Fitting a minibinder to a MerR family regulator

The surface covered by the binder was a stretch of helices and adjoining loops on a MerR family transcriptional regulator from Shewanella. It presented exposed tyrosines, small hydroxyl-bearing side chains, and positively charged arginines and lysines. The binder was an 82-residue miniprotein.

The target sequence was: MNMKAFSTLAGLSSYTLRYYEKVGLLNNIQRNSSGHRVYTAKDLEWINFVKRLKDTGMALTKIQQYAQLRTLGPGTVLDRQQLLECHKDQLQAHIELQKNHLLALENKISLYKANKVS

The starting binder sequence was: QTVSAQEAADLLRAAMRRRGVKDADYYADFLLRNADGFTFDEVEADDDDDDDDVPMVWAENEERGFFAAVARDGRKVHVDLN

Computed backbone of the complex, before any changes:
């Protein structure tokens, strides 16, 4: 599929797609005889995974490491797993911290509802 | 050819204001406060993108997850944050 179609399906601007290619988040993008980019369904699956990593707070430099390992092939599967497990642990810790903040906020609100704040 | 942090921030602020994009001052000031981690380059138009017909100034900070592209005439702007 061409860049316009891929941009629509991926929900990313053409500037973002070109940036991802420059910084190594999108690799080995095919070109047709006219020199235009041709994206595959595999590219779409990959970019949707990249978006999930960004949405869960993975640092760009870590996503770049993962992408580079992926291009090296099956010999890096354990290295890629380790990166994702580290990200999972960091995300879990952040979730627990935010839960504690929410509890503190809820306690404060309860004081207002009980007219215990002067 | 070389774009300064101040020039990129001014372009970004003006383009975002012109297009009604929120927080133009915040992003321009963020760029200036973190200028040491940014690269600024003018990037040529790409012939396989119907909407990419002019060179754009790209402001990038990989450590902060910041990417912006802005035309020198201020008529096009894109910002991608995380």
């Amino acid at each position: 599929m061409n860049m316009k179609a891929f941009s629509t399906l991926a929900g990313l601007s053409s500037y973002t797609l070109r940036y991802y290619e420059k910084v190594g988040l999108l690799n080995n993008i095919q070109r047709n005889s006219s020199g235009h980019r041709v994206y595959t369904a595999k590219d779409l699956e990959w970019i949707n995974f990249v978006k999930r990593l960004k949405d869960t707070g993975m640092a760009l430099t870590k996503i770049q490491q993962y992408a580079q390992l992926r291009t090296l092939g099956p010999g890096t599967v354990l290295d890629r797993q380790q990166l994702l497990e580290c990200h999972k642990d960091q995300l879990q810790a952040h979730i627990e911290l935010q839960k504690n903040h929410l509890l503190a906020l809820e306690n404060k609100i309860s004081l207002y509802k009980a007219n215990k704040v002067s | 050819q070389t774009v300064s942090a101040q020039e990129a921030a001014d372009l970004l602020r003006a383009a975002m204001r012109r297009r009604g994009v929120k927080d133009a001052d915040y992003y321009a000031d963020f760029l200036l406060r973190n200028a040491d981690g940014f690269t600024f380059d003018e990037v040529e138009a790409d012939d396989d993108d119907d909407d990419d017909d002019v060179p754009m100034v790209w402001a990038e900070n990989e450590e902060r997850g910041f990417f912006a592209a802005v035309a020198r005439d201020g008529r096009k702007v894109h910002v991608d944050l995380n």

All structures and binding effects here were computed, and however reasonable they seem, none was measured.

At the start, an acidic binder loop set D46, D48 and D52 against the target's R18 and R37. The binder's sheet laid M56, W58 and F67 over target Y15 and Y19, while its H78 and D80 hydrogen-bonded to target T16. Each mutant was made from, and compared with, the best design so far, called the template.

The first mutant combined D47I, A59L, E62L and H78N. In the binder's loops, D47 had grazed target H36, and E62 had touched target L60 and hydrogen-bonded to Q64. In its sheet, A59 had no lasting contact, while H78 had hydrogen-bonded to target S13 and T16 and leaned on Y15. The mutant ranked far lower. It had no reliable bound pose, so the damage could not be traced to any one substitution.

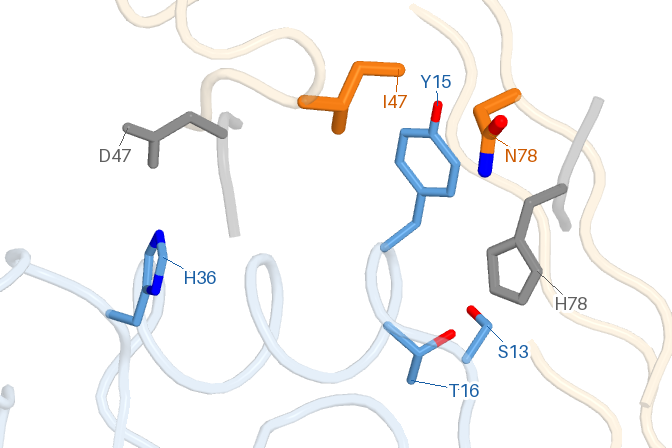
Binder H78N and D47I near target S13, Y15, T16 and H36, with old side chains gray, new ones orange and target residues blue. Each close-up shows one of several predicted models, with close polar atoms joined by dashes; the discussion ignores those that don't recur across predictions.

Next came D41W, V43D, F67Y and A69L, all in the sheet. F67 had rested on target Y15 and Y19, whereas D41, V43 and A69 had only skimmed target K22, R18 and Y15, respectively. The set was predicted to destabilize the complex greatly, and the binder could not be placed with confidence. Crowding around the target's tyrosines was one possible cause.

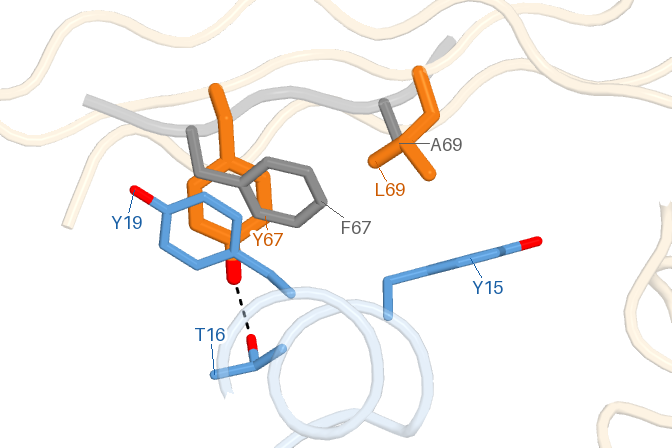
Binder F67Y and A69L beside target Y15, T16 and Y19.

A69L was then paired with D52R, replacing a loop aspartate that had lain against target Y15 and formed a salt bridge with R18. This mutant also fell far below the template, with no dependable pose. An arginine facing another arginine could have been repelled, although the larger residue at binder position 69 was just as suspect.

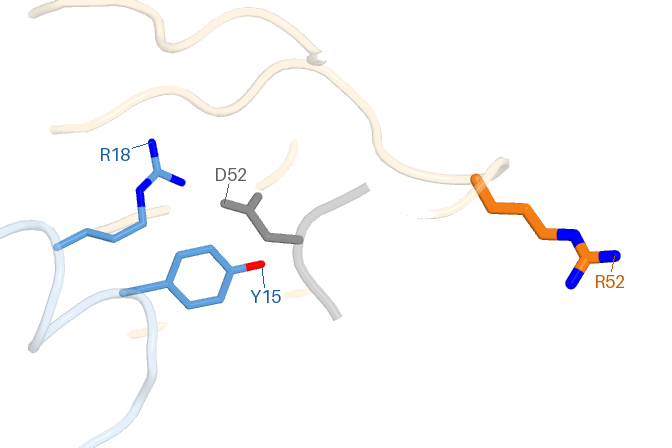
Binder D52R, overlaid on the template's pose, with target Y15 and R18.

F67Y and A69F changed neighbors on the third strand, one seated on target Y15 and Y19, the other just reaching Y15. A large destabilization was predicted, and no convincing arrangement emerged. An added hydroxyl and an added ring may have been more than the space against those tyrosines could hold.

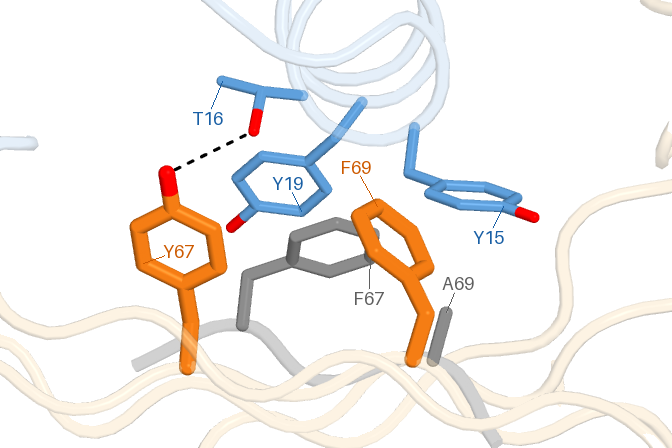
Binder F67Y and A69F with target Y15, T16 and Y19.

Another mutant carried D48E, W58D, E60W and N82Y. Binder D48 had touched target H36 and held R37 by both backbone and side chain. Binder W58 had spanned target R18, Y19 and K22, binder E60 had met target Y19 and paired with K22, and the terminal N82 had brushed target K54. The result ranked lower. The new D58 made salt bridges to target R18 and K22, W60 covered target Y19 and K22, and Y82 reached target K54, M58, L60 and I63. However, E48 lost its hold, and binder E44 and D46 let go of target R18. The gains apparently did not repay a loosened acidic loop.

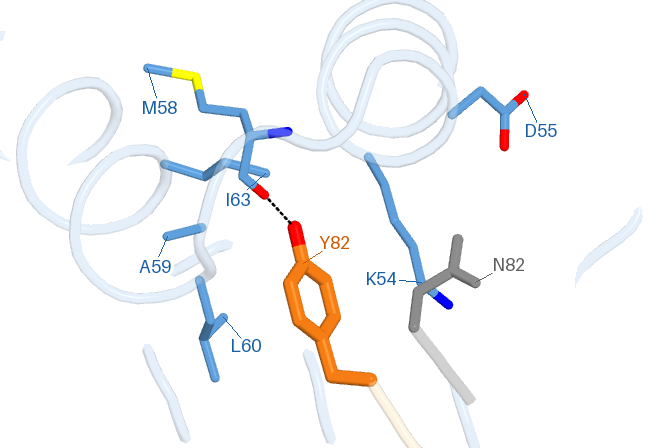
Binder N82Y among target K54, M58, L60 and I63.

D49L and W58T replaced a loop aspartate, which had touched target M3 and hydrogen-bonded to S14, and the tryptophan lying across target R18, Y19 and K22. The pair was predicted to destabilize the complex. Binder L49 stayed against target M3 and S14 without the hydrogen bond, and T58 reached only target K22. The pose shifted, bringing the binder's first strand into contact but pulling its D46 off target R18. Threonine was probably too small to stand in for the broad indole ring.

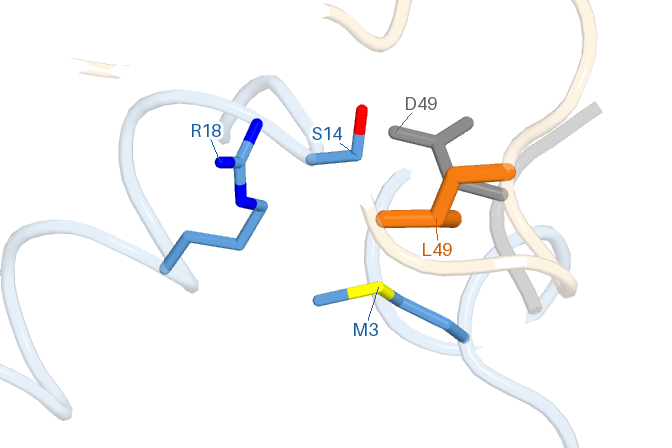
Binder D49L near target M3, S14 and R18.

D47A and A69L altered residues that had made only glancing contact, with target H36 and Y15 respectively. The mutant ranked far lower and gave no trustworthy pose. Extra bulk at binder position 69 was becoming a recurring suspect, though removing a charge from the loop could also have mattered.

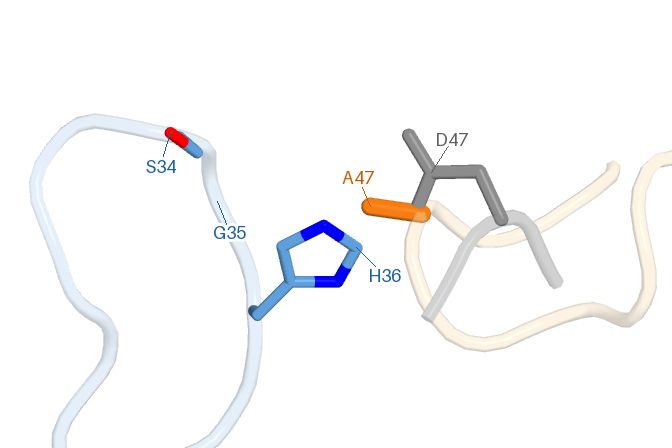
Binder D47A beside target S34, G35 and H36.

N61S and E62L sat where the second strand ran into a loop. N61 had no regular partner, and E62 had lain on target L60 while hydrogen-bonding to Q64. Together they were predicted to stabilize the complex, and this mutant became the template. Binder L62 nestled against target L60, T61 and Q64, and S61 just reached target Y19. Binder E60 traded its salt bridge with target K22 for a hydrogen bond to Y19, and binder N82 settled on target L60. Leucine plausibly suited this partly nonpolar patch better than a carboxylate had, although the serine's share was unknown.

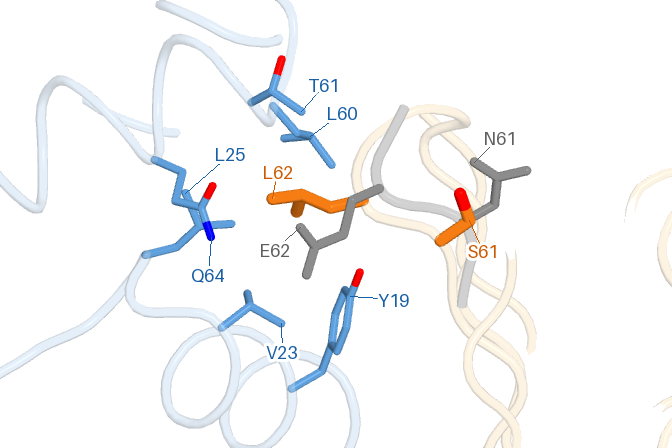
Binder E62L and N61S with target Y19, L60, T61 and Q64.

On this template, A69R replaced an alanine with no persistent contact, and D80A removed the fourth-strand carboxylate that had hydrogen-bonded to target T16. The ranking dropped sharply, and the binder's placement was uncertain. Losing a polar anchor and pushing a long, positive side chain toward a basic surface were both credible explanations.

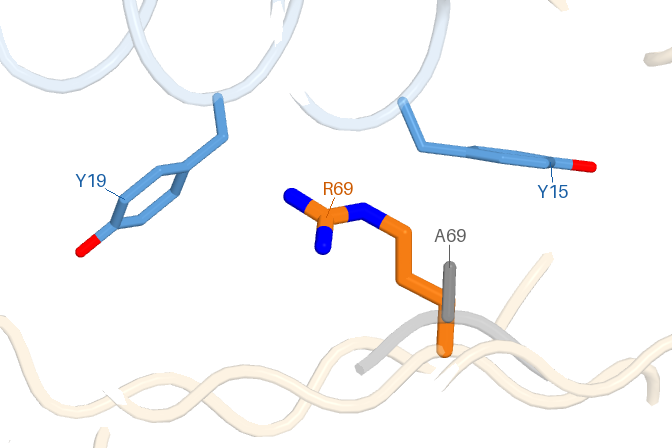
Binder A69R near target Y15 and Y19.

W58A came with N82Q. The tryptophan had covered target R18, Y19 and K22, and the asparagine had rested on target L60. The prediction was a much less stable complex, without a well-defined pose. Stripping the ring from the middle of the interface seemed a likelier cause than slightly lengthening the terminal side chain.

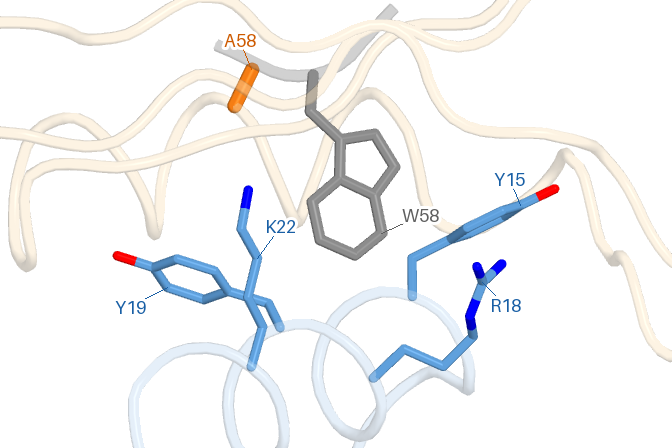
Binder W58A, superimposed on the template's pose, with target Y15, R18, Y19 and K22.

W58Q, S61F, L62Y and D80Y were tried together. They replaced the tryptophan on target R18, Y19 and K22, the serine grazing Y19, the leucine on L60, T61 and Q64, and the aspartate bonded to T16. This mutant ranked far lower. With no reliable structure to inspect, the missing indole could not be separated from possible crowding by the new aromatic rings.

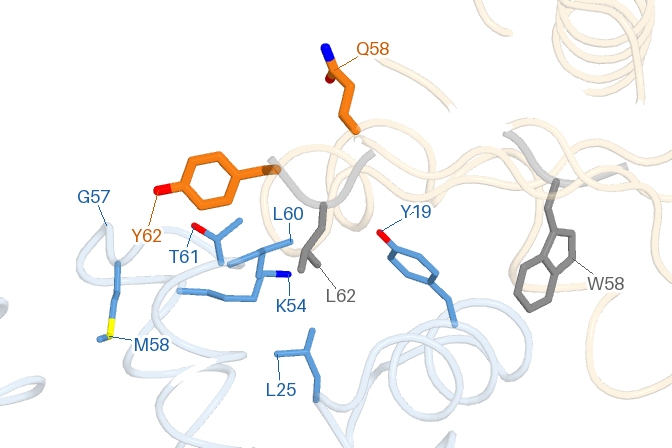
Binder L62Y and W58Q, laid onto the template's pose, near target Y19, K54, L60 and T61.

L62P and D80E revisited the leucine on the target's L60 patch and the aspartate at target T16. These substitutions were predicted to destabilize the complex. Binder E80 kept the hydrogen bond and added a salt bridge to target K54, but P62 only skimmed the patch, and binder N82 slipped off target L60. The lost nonpolar packing probably outweighed the new charge pairing.

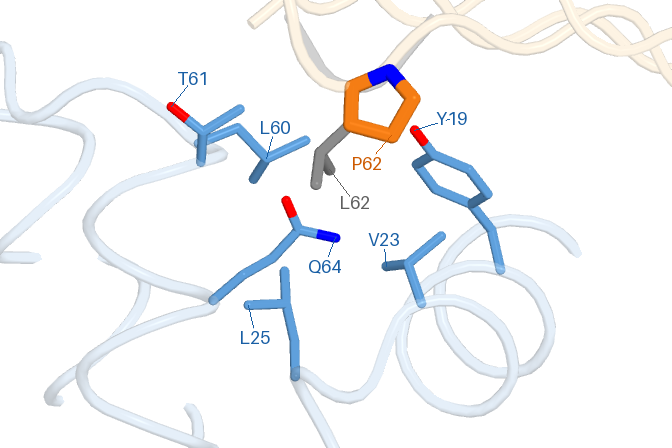
Binder L62P with target Y19, V23, L60, T61 and Q64.

D52E lengthened the loop residue that had engaged target Y15 and R18, while F66D replaced a third-strand phenylalanine at the fringe of target Y19. The mutant landed far down the ranking, with no credible pose. That faint contact did little to explain it, but aspartate is a poor strand former and may have unsettled the binder's own sheet.

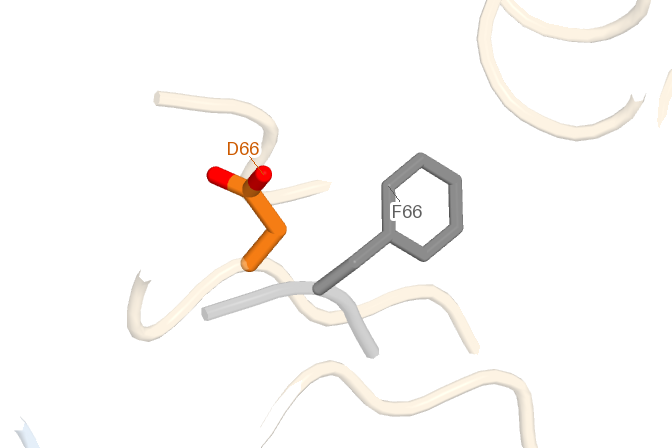
Binder F66D, with no target residue close enough to be drawn.

D41E and D52L followed. On the first strand, D41 had scarcely reached target K22, while D52 had touched target Y15 and paired with R18. The mutant ranked higher, and both substitutions were carried forward. Binder E41 now formed a salt bridge with target K22, presumably thanks to its extra methylene. Binder L52 lay against target M3, S14 and Y15, and the adjacent D51 also closed onto that tyrosine. Since binder D46 still paired with target R18, position 52 could apparently afford to exchange charge for nonpolar contact, though neither substitution was tested alone.

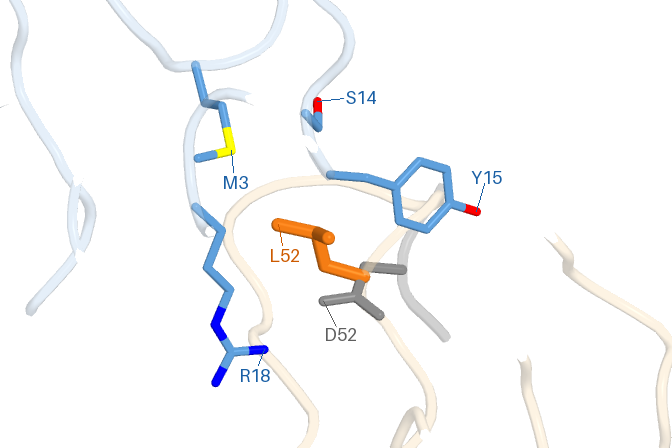
Binder D52L among target M3, S14, Y15 and R18.

The next mutant held V43W, D51V, G65F and F67M. V43 and G65 had lightly touched target R18 and L60, respectively. D51 had leaned on target Y15 and made a backbone hydrogen bond to it, and F67 had sat on target Y15 and Y19. Strong destabilization was predicted, and the pose was unresolved. Large rings may not have fitted where valine and glycine had been, and methionine lacked phenylalanine's flat face.

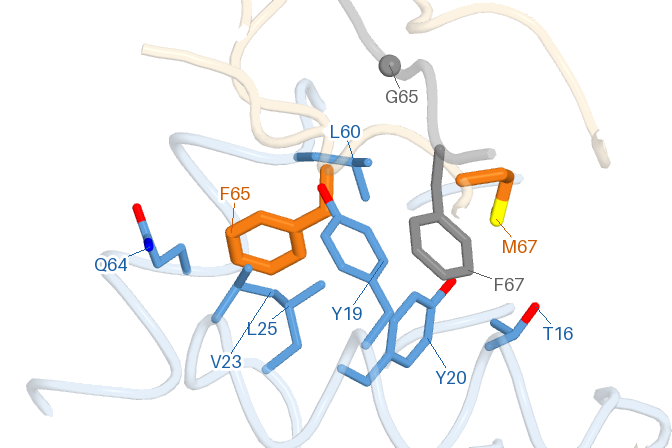
Binder G65F and F67M, overlaid on the template's pose, near target T16, Y19, Y20 and L60.

E60S, K76V, L81V and N82Q were then combined. Binder E60 had touched and hydrogen-bonded to target Y19, K76 had grazed target Y15, and L81 had no stable contact. Binder N82 by now lay on target K54 and L60, with a hydrogen bond to the lysine. Predicted to stabilize the complex, this set became the template. Binder V76 now pressed on target Y15, while S60 and Q82 kept their predecessors' packing without the hydrogen bonds, and V81 stayed out of contact. Replacing a flexible positive side chain with a compact nonpolar one beside the tyrosine was an attractive explanation, but an untested one.

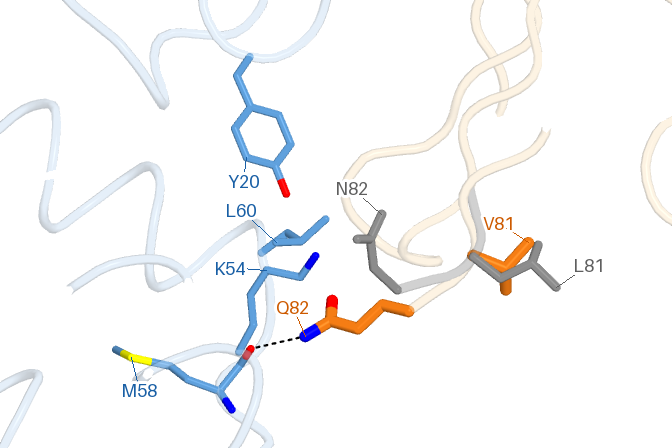
Binder N82Q and L81V with target Y20, K54, M58 and L60.

Q6R and R17K lay on the binder's first helix, where neither original residue had held any steady contact with the target. The ranking was essentially unchanged. The new side chains found no partners either, as might be expected for positions outside the interface.

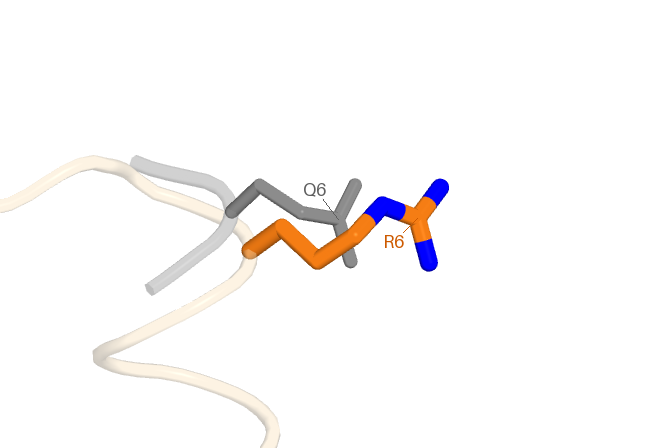
Binder Q6R, with no target residue near enough to appear.

R19N changed another noncontacting residue on that helix, and H78N replaced the histidine that had bonded to target S13 and T16 and touched Y15. This mutant ranked about level with the template, which was retained. Binder N78 reproduced the histidine's contacts, suggesting that an amide could do the same polar job. Elsewhere, binder A69 met target Y15 and binder D80 paired with target K54, while the acidic loop shed some contacts. In hindsight, H78N was unlikely to explain the first mutant's fall by itself.

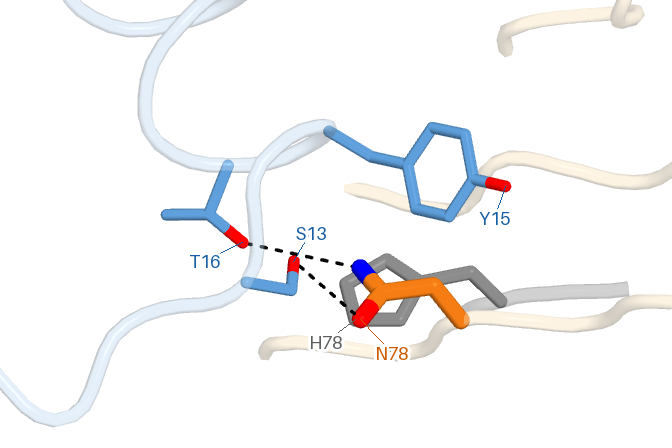
Binder H78N beside target S13, Y15 and T16.

Another combination was D47N, D49Y, H78I and Q82F. In the template, D47 had hydrogen-bonded to target H36, D49 to target S14, and H78 to target S13 and T16, while Q82 had rested on target K54 and L60. The mutant ranked far lower. Binder F82 spread across target T16, Y19, Y20, K54 and L60, but N47 only brushed target H36, Y49 had no lasting partner, and I78 kept just the contact with target Y15. Binder D51 also lost that tyrosine, and binder L52 left target M3. Wider packing at the terminus seemingly could not replace the lost hydrogen bonds and loop contacts.

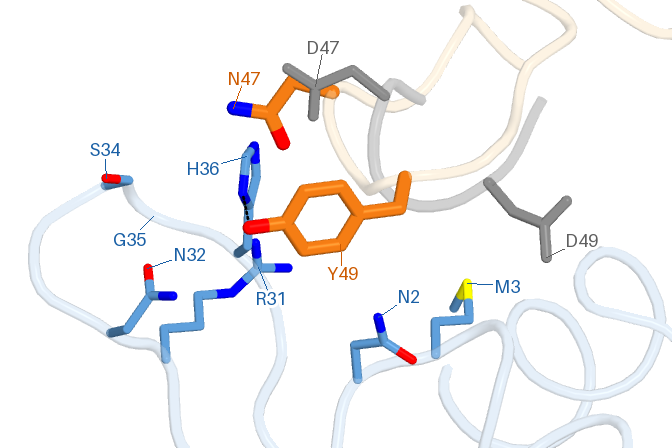
Binder D49Y and D47N near target M3, R31, S34 and H36.

The best design overall therefore carried D41E, D52L, E60S, N61S, E62L, K76V, L81V and N82Q, and it ranked far higher than the start.

Its sequence was: QTVSAQEAADLLRAAMRRRGVKDADYYADFLLRNADGFTFEEVEADDDDDDLDVPMVWASSLERGFFAAVARDGRVVHVDVQ

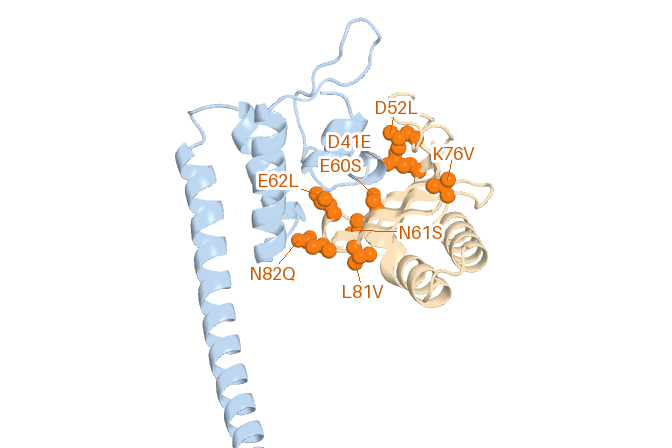
The whole final complex, with the target pale blue, the binder pale orange and side chains that differ from the start as orange spheres.

The predictions favored a binder that covered target Y15 and Y19 with a nonpolar sheet face, built from aromatic W58 and F67 alongside M56, with a small alanine at position 69. Around that center they favored aliphatic side chains, with binder L52 and V76 against target Y15 and binder L62 against target L60. They also favored an acidic loop, in which binder D46 and D48 held target R18 and R37, and binder D47 and D49 hydrogen-bonded to target H36 and S14. The remaining polar anchors on the binder were a glutamate at 41 long enough to reach target K22, histidine or asparagine at 78 for target S13 and T16, and aspartate at 80 for target T16.

The predictions went against mutants that enlarged binder A69, replaced W58 or F67, put proline or tyrosine at 62, or exchanged the hydrogen-bonding side chains at 49, 78 or 80 for hydrophobic ones. Because substitutions always came in groups, these preferences remained inferences. Taken together, they favored adding modest contacts at the rim while preserving the aromatic center and the acidic loop's hold on the target's arginines.